Substitutions in an antibody Fv against a bacterial YlxR domain-containing protein

The target was a bacterial YlxR domain-containing protein: MAKLDHAQTAKKRRPRTCVGCGEESPKRELLRVVRGTDGAVRYDSTGKANGRGAYVCARRQCVEAAKKKKSFSRALKAEVPDDLFDALLERCCEDG

The starting Fv, with its heavy (H:) and light (L:) chains each numbered sequentially, was: VH: EVTLKESGPALVKPTQTLTLTCTFSGFSLTAETLAIGWIRQPPGKALEWLANIFADDTKFYNPSLKNRLTISKDTSKNQVVLTMTNMDPVDTATYYCARLLSFVFDVWGQGTMVTVSS VL: DIQMTQSPSSLSASVGDRVTITCLASEDISNYLAWYQQKPGKAPKLLIYAASNLQSGVPSRFSGSGSGTDYTLTISSLQPEDFATYYCQQTYSRSRTFGGGTKVEIK

Predicted structure:
């Protein structure tokens, strides 16, 4: 029961899970999508925009899976425009 | 109509920094899938992609040149600026800017020839 | 990086010939492939996007085909204005790699 419950730093961190493949804390680059306080869902290029965020691996298969499963809509409780997925696809890395 | 034009020095000495400006018109850099890219072509050789900058300020660089390249934009002036450090004679090329729309470079500037020599 | 291997590097052909240019990607790029034409002294011009779609204003003698890693540009009946250098480019990843080019010369 020696849970090292190190208080998260002032920037409380929870594991980042890819909403496409479901992998927890993946080693590969993640893309962040945020729902702002205005309710609008957008890609967050800074990684630090205020609001509820969700993550997907910068891989096409994960972005495609997130689109098919409507993962961002569930995670962010908001409608997600189709051009968000094109923006994410533009930013994907190689699969290999 | 959509146009892009490159401007900058025609001659640069080795080790100096090259600064190129792309001035574009006929569109605004506003959509998330819209970007300006830079591509170069040494005389008689293949095209080489250098960098892209998206409307949201996302930037990607050719990995082999990443340490030497910086791309930025001034949306109010419809300009994108590329900076390339530590120029060498092998960097002699025609430099193009182009609009990236829906994954492809659909409109290109005329190009500007940059010679790097002592 | 995704490498794009374009072949042949050059070819000679006569007006009216069918010309085929091949582009091989080092991994599956799922039809995220563009073709460009470049005439001497000019900027490249987009011909084909998404592997097979003609850009507006491009003559129908140009066509693109392929899938996965293997892609082809075909000119069904070569015209005098078609001698140029042709480049493929993968648009699958952020690194946007070009092929080495194919120079088409009039025989």
């Amino acid at each position: 029961m020696a849970k090292l419950d190190h208080a998260q730093t002032a920037k409380k961190r929870r594991p980042r899970t890819c909403v496409g493949c479901g992998e927890e804390s993946p080693k590969r680059e993640l893309l962040r999508v945020v729902r702002g306080t205005d309710g609008a869902v957008r890609y967050d290029s800074t990684g630090k925009a205020n609001g509820r965020g969700a993550y997907v691996c910068a891989r096409r298969q994960c972005v495609e899976a997130a689109k098919k499963k409507k993962s961002f809509s569930r995670a962010l409780k908001a409608e997600v425009p189709d051009d968000l997925f094109d923006a994410l696809l533009e930013r994907c890395c190689e699969d290999g | 109509e959509v146009t892009l034009k490159e401007s900058g020095p025609a001659l640069v000495k080795p080790t100096q920094t090259l600064t190129l400006t792309c001035t574009f018109s006929g569109f605004s850099l506003t959509a998330e899938t819209l970007a300006i890219g830079w591509i170069r072509q040494p005389p008689g050789k293949a095209l080489e992609w250098l960098a892209n900058i998206f409307a949201d300020d996302t930037k990607f660089y050719n990995p082999s040149l990443k340490n030497r390249l910086t791309i930025s934009k001034d949306t109010s002036k419809n300009q994108v600026v590329l900076t390339m450090t530590n120029m060498d004679p092998v960097d002699t090329a025609t430099y193009y800017c182009a609009r990236l729309l829906s994954f492809v470079f659909d409109v290109w500037g005329q190009g500007t020839m940059v010679t790097v020599s002592s | 990086d995704i490498q794009m291997t374009q072949s042949p590097s050059s070819l000679s052909a006569s007006v009216g010939d069918r010309v085929t240019i091949t582009c091989l990607a080092s991994e599956d790029i799922s039809n995220y492939l563009a073709w460009y034409q470049q005439k001497p002294g000019k900027a490249p011009k987009l011909l084909i996007y998404a592997a097979s779609n003609l850009q507006s204003g491009v003559p129908s003698r140009f066509s693109g085909s392929g899938s996965g890693t293997d892609y082809t540009l075909t000119i069904s009946s070569l015209q005098p204005e078609d001698f140029a250098t042709y480049y493929c480019q993968q648009t699958y990843s952020r690194s946007r790699t070009f092929g080495g080019g194919t120079k088409v010369e009039i025989k």

All structures and binding effects described here were computed rather than measured, so however plausible, they remain predictions.

1. The first mutant carried H:Phe103Ile in CDR-H3. The phenylalanine lay against target Leu89 and Glu90, and its backbone hydrogen-bonded to Glu90. Compared with the starting design, the initial incumbent, the mutant was predicted to bind worse. It yielded no reliable bound structure, but a smaller, branched side chain may have covered this helical surface less well than the ring.

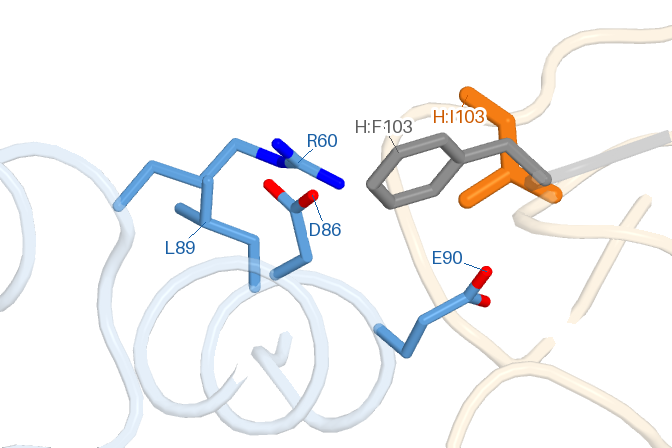
H:Phe103Ile overlaid on the incumbent's pose, with the old side chain gray, the new one orange, and target Arg60, Asp86, Leu89 and Glu90 blue. Here and below, any dashes link polar atoms that lie close in one sampled model; the text goes by what most predictions agree on, which may be fewer bonds.

2. L:Ser93Asn changed a CDR-L3 serine that rested against target Cys93 and Glu94. The prediction marked it as affinity-reducing, and serine stayed. The asparagine could not be placed with confidence; its larger amide perhaps fitted poorly so close to the target's C-terminal tail.

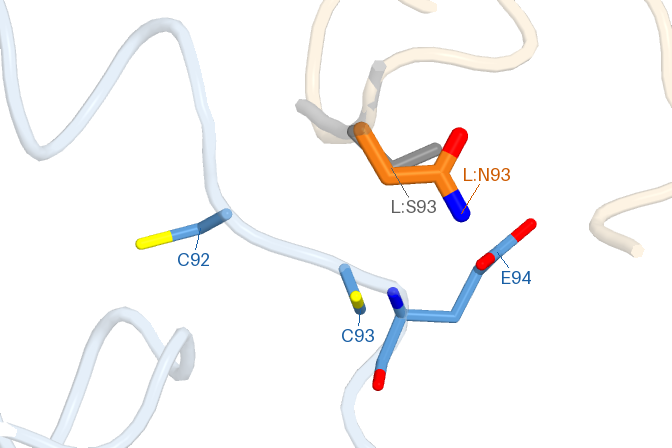
L:Ser93Asn overlaid on the incumbent's pose, beside target Cys92, Cys93 and Glu94.

3. L:Asn31Ser altered a CDR-L1 residue with no consistent target contact. Its modelled binding was probably indistinguishable from the incumbent's, and it was not adopted. Serine found no lasting partner either, which likely explained the indifference.

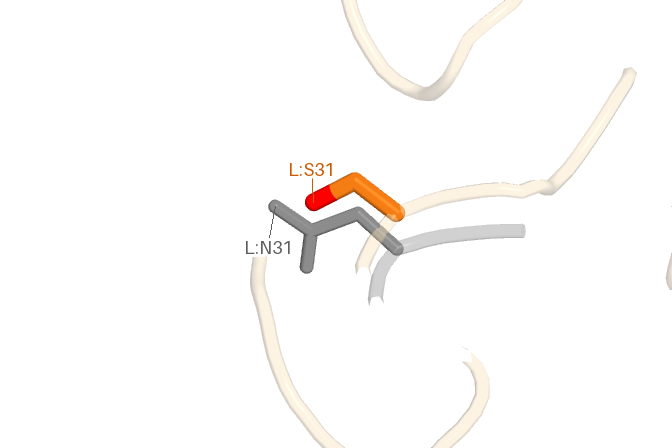
L:Asn31Ser, with no target residue near enough to be drawn.

4. H:Thr33Asp replaced a CDR-H1 threonine that sat against target Asp86 and Ala87. Weighed against the incumbent, its predicted binding was judged worse. No dependable complex emerged, though a carboxylate placed beside target Asp86 would plausibly have been repelled.

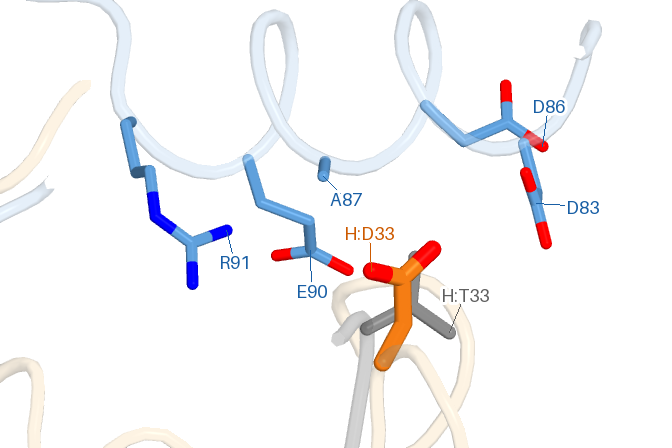
H:Thr33Asp overlaid on the incumbent's pose, near target Asp83, Asp86, Ala87, Glu90 and Arg91.

5. L:Tyr92Asp changed a CDR-L3 tyrosine that leaned on target Arg60 and Asp95, hydrogen-bonding to Asp95 and, through its backbone, to Arg60. The substitution was computed to reduce affinity and was dropped. The mutant's contacts were uncertain. Losing the ring's packing and bringing an acid toward target Asp95 could both have contributed.

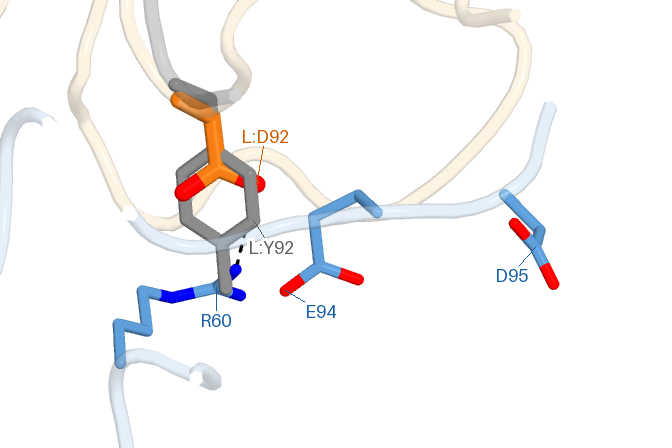
L:Tyr92Asp with target Arg60, Glu94 and Asp95.

6. L:Arg94Leu replaced a CDR-L3 arginine that formed a salt bridge with target Glu29, hydrogen-bonded to the backbone of target Arg91, and paired backbone to backbone with target Cys92. The prediction flagged it as probably looser than the incumbent. Its bound position was unresolved, but leucine offers neither charge nor side-chain hydrogen bonds, a likely reason for the decline.

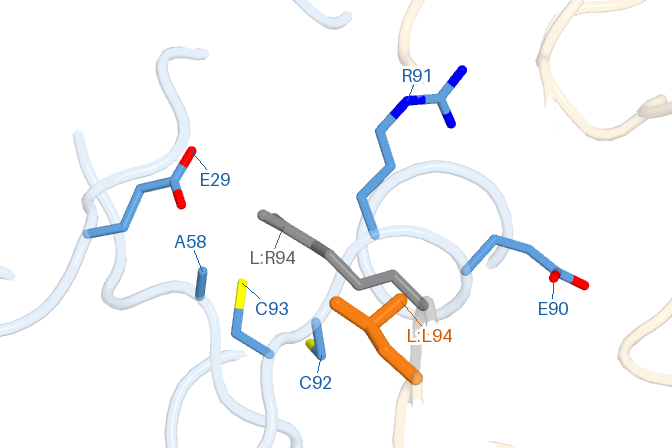
L:Arg94Leu with target Glu29, Ala58 and Glu90 through Cys93.

7. H:Asp56Gln altered a CDR-H2 aspartate that made a salt bridge with target Arg91 and a backbone hydrogen bond to target Ser45. Set against the incumbent, the mutant was expected to bind worse. No trustworthy structure resulted. Glutamine can hydrogen-bond, but presumably could not make up for the missing negative charge.

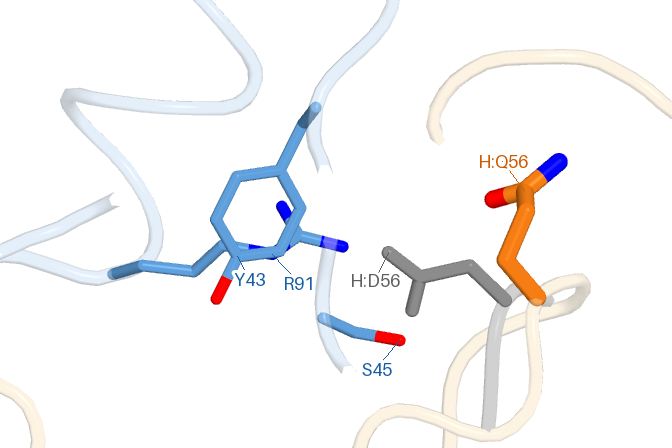
H:Asp56Gln overlaid on the incumbent's pose, beside target Tyr43, Ser45 and Arg91.

8. H:Ser102Arg lengthened a CDR-H3 residue that only grazed target Glu90. It was predicted to be affinity-neutral and was not kept. The arginine formed a salt bridge with target Asp86, while H:Phe103 gained packing against Asp86 and L:Arg94 against target Cys93. However, L:Ile2 lost its hold on target Glu94, and L:Glu27 its hydrogen bond to the backbone of target Asp95. Gains and losses may have cancelled.

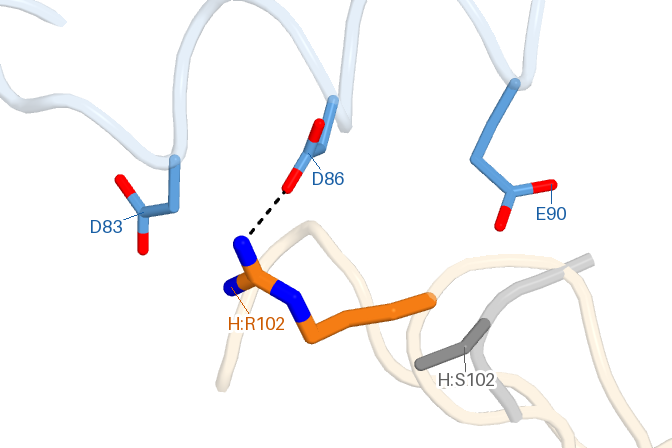
H:Ser102Arg with target Asp83, Asp86 and Glu90.

9. L:Tyr92Glu returned to the tyrosine lying against target Arg60 and Asp95. Modelling flagged this mutant as probably looser than the incumbent, still the starting design. Its contacts could not be established. Glutamate reaches farther than aspartate, so the shared outcome suggested that length alone did not let an acid stand in for the ring.

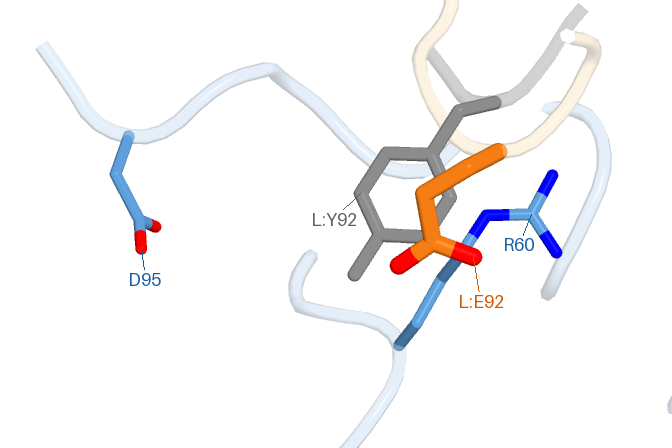
L:Tyr92Glu with target Arg60 and Asp95.

10. H:Thr58Glu changed a CDR-H2 threonine in only glancing contact with target Tyr43, Ser45 and Arg91. Its predicted binding was judged far better, and it became the incumbent. The glutamate settled against Tyr43 and Ser45, hydrogen-bonded to Tyr43, and formed a salt bridge with Arg91. Added reach and a complementary charge probably made a marginal position productive.

Elsewhere, H:Asp56 now bonded to target Ser45 through its side chain instead of its backbone, and H:Phe103 and L:Arg94 gained packing against target Asp86 and Arg91, respectively. L:Ile2 and L:Ser95 lost hydrogen bonds to target Glu94, apparently an affordable cost.

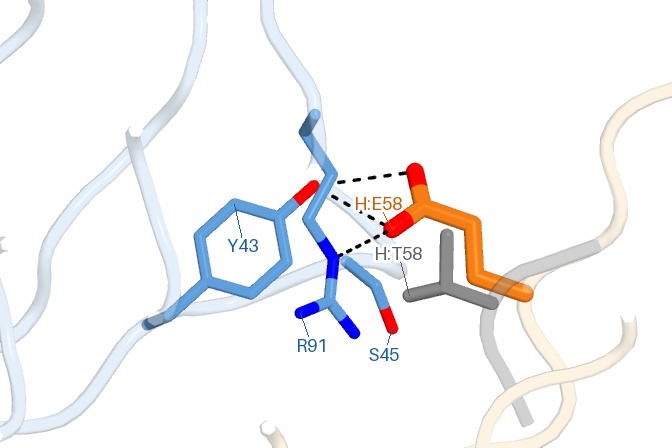
H:Thr58Glu with target Tyr43, Ser45 and Arg91.

11. H:Thr33Tyr, made on the new incumbent, revisited the threonine touching target Asp86 and Ala87. It was computed to be strongly affinity-reducing and was discarded. No convincing bound arrangement was found, but the ring may have been too bulky. With aspartate also disfavored, the position seemed to suit a small, uncharged residue.

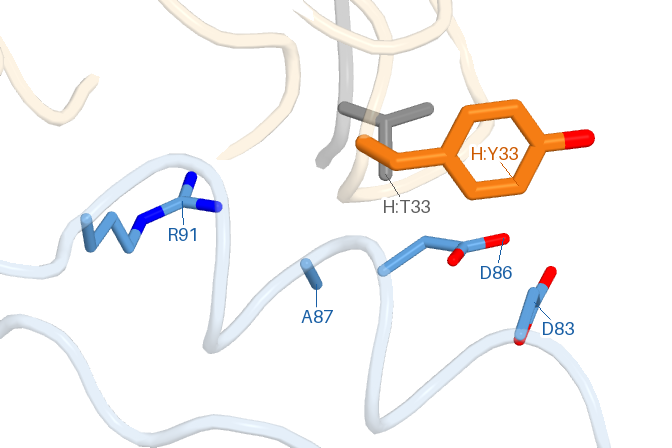
H:Thr33Tyr with target Asp83, Asp86, Ala87 and Arg91.

12. H:Glu32Pro replaced a CDR-H1 glutamate whose backbone hydrogen-bonded to target Arg91. The prediction flagged it as probably tighter, and it joined H:Thr58Glu in the incumbent. Proline preserved that bond and added packing against target Ala87. It may also have stiffened the loop and removed an unhelpful negative charge near an acidic stretch of helix, although these effects could not be separated.

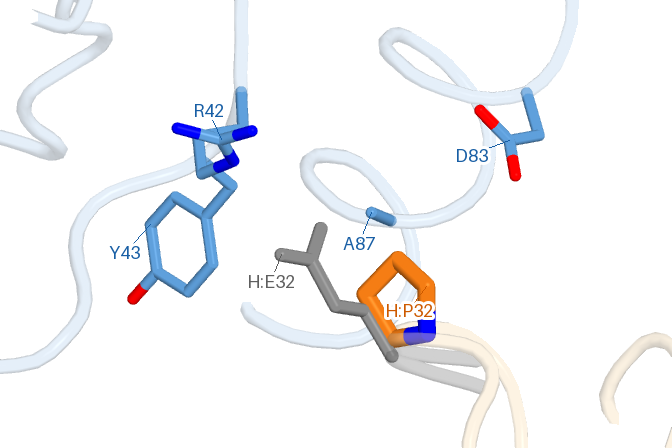
H:Glu32Pro with target Arg42, Tyr43, Asp83 and Ala87.

13. L:Arg96Tyr exchanged the CDR-L3 arginine that formed a salt bridge with target Glu90. Compared with the updated incumbent, its modelled binding was far worse. Tyrosine's contacts remained unclear, but the change likely left Glu90 in the interface without its counter-charge.

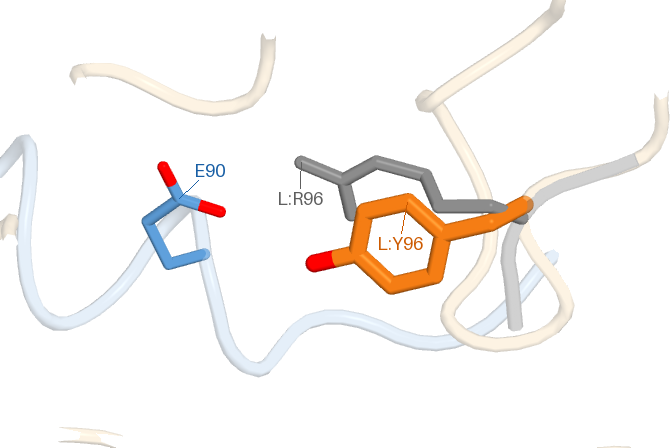
L:Arg96Tyr overlaid on the incumbent's pose, beside target Glu90.

14. L:Arg94Val altered the arginine that paired with target Glu29 and both lay against and hydrogen-bonded to target Arg91 and Cys92. The predicted effect was a large loss of affinity, so arginine stayed. The complex could not be modelled reliably. Like leucine, valine lacked the charge and polar reach that this site appeared to require.

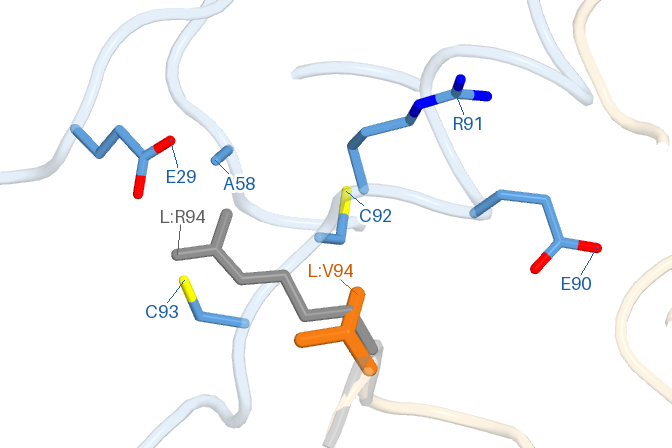
L:Arg94Val overlaid on the incumbent's pose, near target Glu29, Ala58 and Glu90 through Cys93.

15. L:Tyr92Asp was tried on the current incumbent, where the tyrosine still engaged target Arg60 and Asp95. Modelling flagged it as probably far looser. The aspartate formed a salt bridge with Arg60 but gave up the tyrosine's packing and hydrogen bonds. Arg60 gained contact with L:Ser30 while losing hydrogen bonds to L:Tyr32 and L:Thr91, and target Glu94 switched its hydrogen bond from L:Ser93 to L:Ser95. The new charge pair apparently could not repay the loss of the network around the ring.

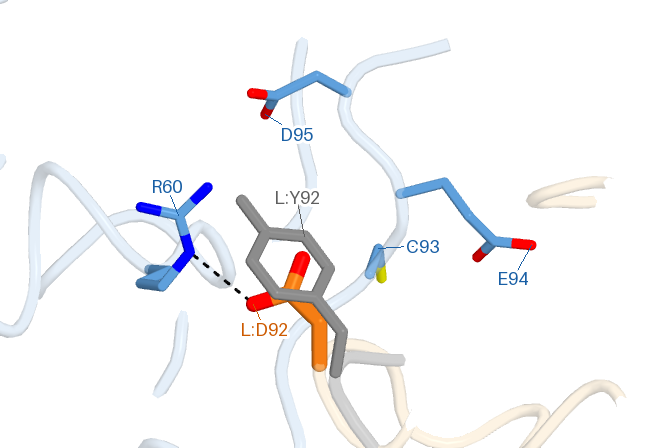
L:Tyr92Asp with target Arg60, Cys93, Glu94 and Asp95.

16. L:Tyr32Trp enlarged a CDR-L1 aromatic that rested on target Arg60 and hydrogen-bonded to it. Its predicted binding was judged equivalent to the incumbent's, and tyrosine was retained. Tryptophan lost the hydrogen bond but stayed against Arg60 and reached target Leu89, plausibly an even trade.

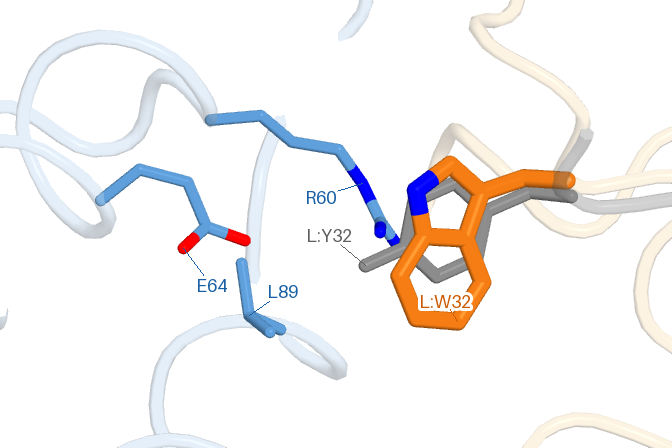
L:Tyr32Trp with target Arg60, Glu64 and Leu89.

17. L:Arg94Leu was repeated on the current incumbent, again replacing the partner of target Glu29, Arg91 and Cys92. It was predicted to reduce affinity sharply and was rejected. No credible structure was obtained, but the result reinforced the inference that a hydrophobic side chain could not replace the arginine's polar contacts.

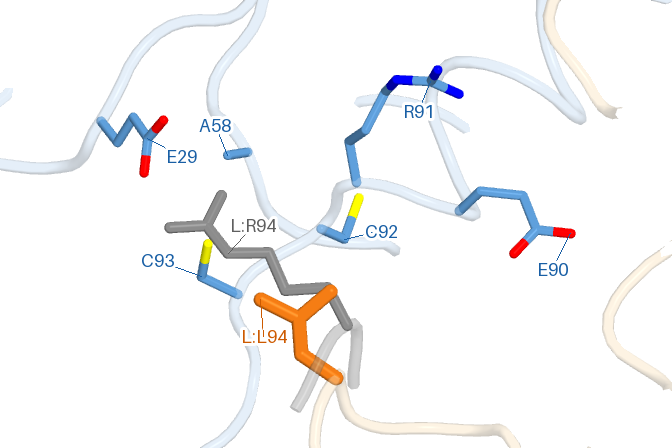
L:Arg94Leu with target Glu29, Ala58 and Glu90 through Cys93.

The best design overall carried H:Thr58Glu + H:Glu32Pro and was predicted to bind far better than the start: VH: EVTLKESGPALVKPTQTLTLTCTFSGFSLTAPTLAIGWIRQPPGKALEWLANIFADDEKFYNPSLKNRLTISKDTSKNQVVLTMTNMDPVDTATYYCARLLSFVFDVWGQGTMVTVSS VL: DIQMTQSPSSLSASVGDRVTITCLASEDISNYLAWYQQKPGKAPKLLIYAASNLQSGVPSRFSGSGSGTDYTLTISSLQPEDFATYYCQQTYSRSRTFGGGTKVEIK

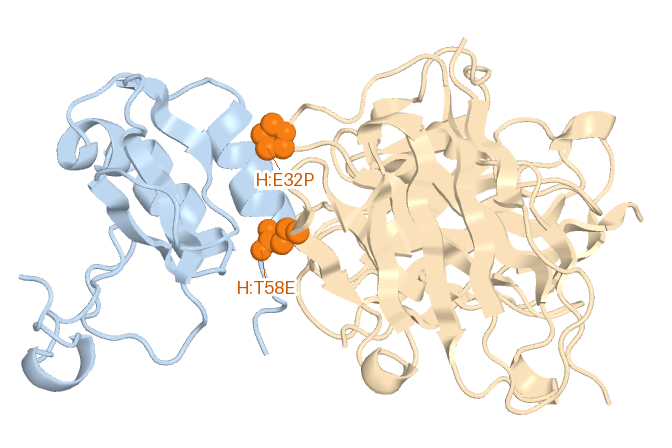
The final complex, with the target pale blue, the binder pale orange, and the side chains of H:Pro32 and H:Glu58 as orange spheres.

Against this target, the predictions favored matching the neighboring charges of Glu90 and Arg91. Target Arg91 was best served by the acids H:Asp56 and H:Glu58, the latter long enough to engage target Tyr43 as well. Target Glu90 called for L:Arg96, and target Glu29 for L:Arg94.

Around these pairs, the predictions favored aromatic packing, with H:Phe103 on the target helix and L:Tyr92 against target Arg60 and Asp95. Either tyrosine or tryptophan served at L:32. H:Phe54 and H:Phe60 also lay against target Arg91 but were never varied. Compact, uncharged residues were preferred at H:Pro32 and H:Thr33, by target Ala87, and at L:Ser93, by the target's tail.

The changes to avoid, by these predictions, were neutralizing a salt-bridge partner, trading the rings at H:103 or L:92 for aliphatic or acidic side chains respectively, enlarging L:93, and putting bulk or an acid at H:33. A new salt bridge was not enough in itself: the favored one came with added packing and left the neighboring contacts largely intact.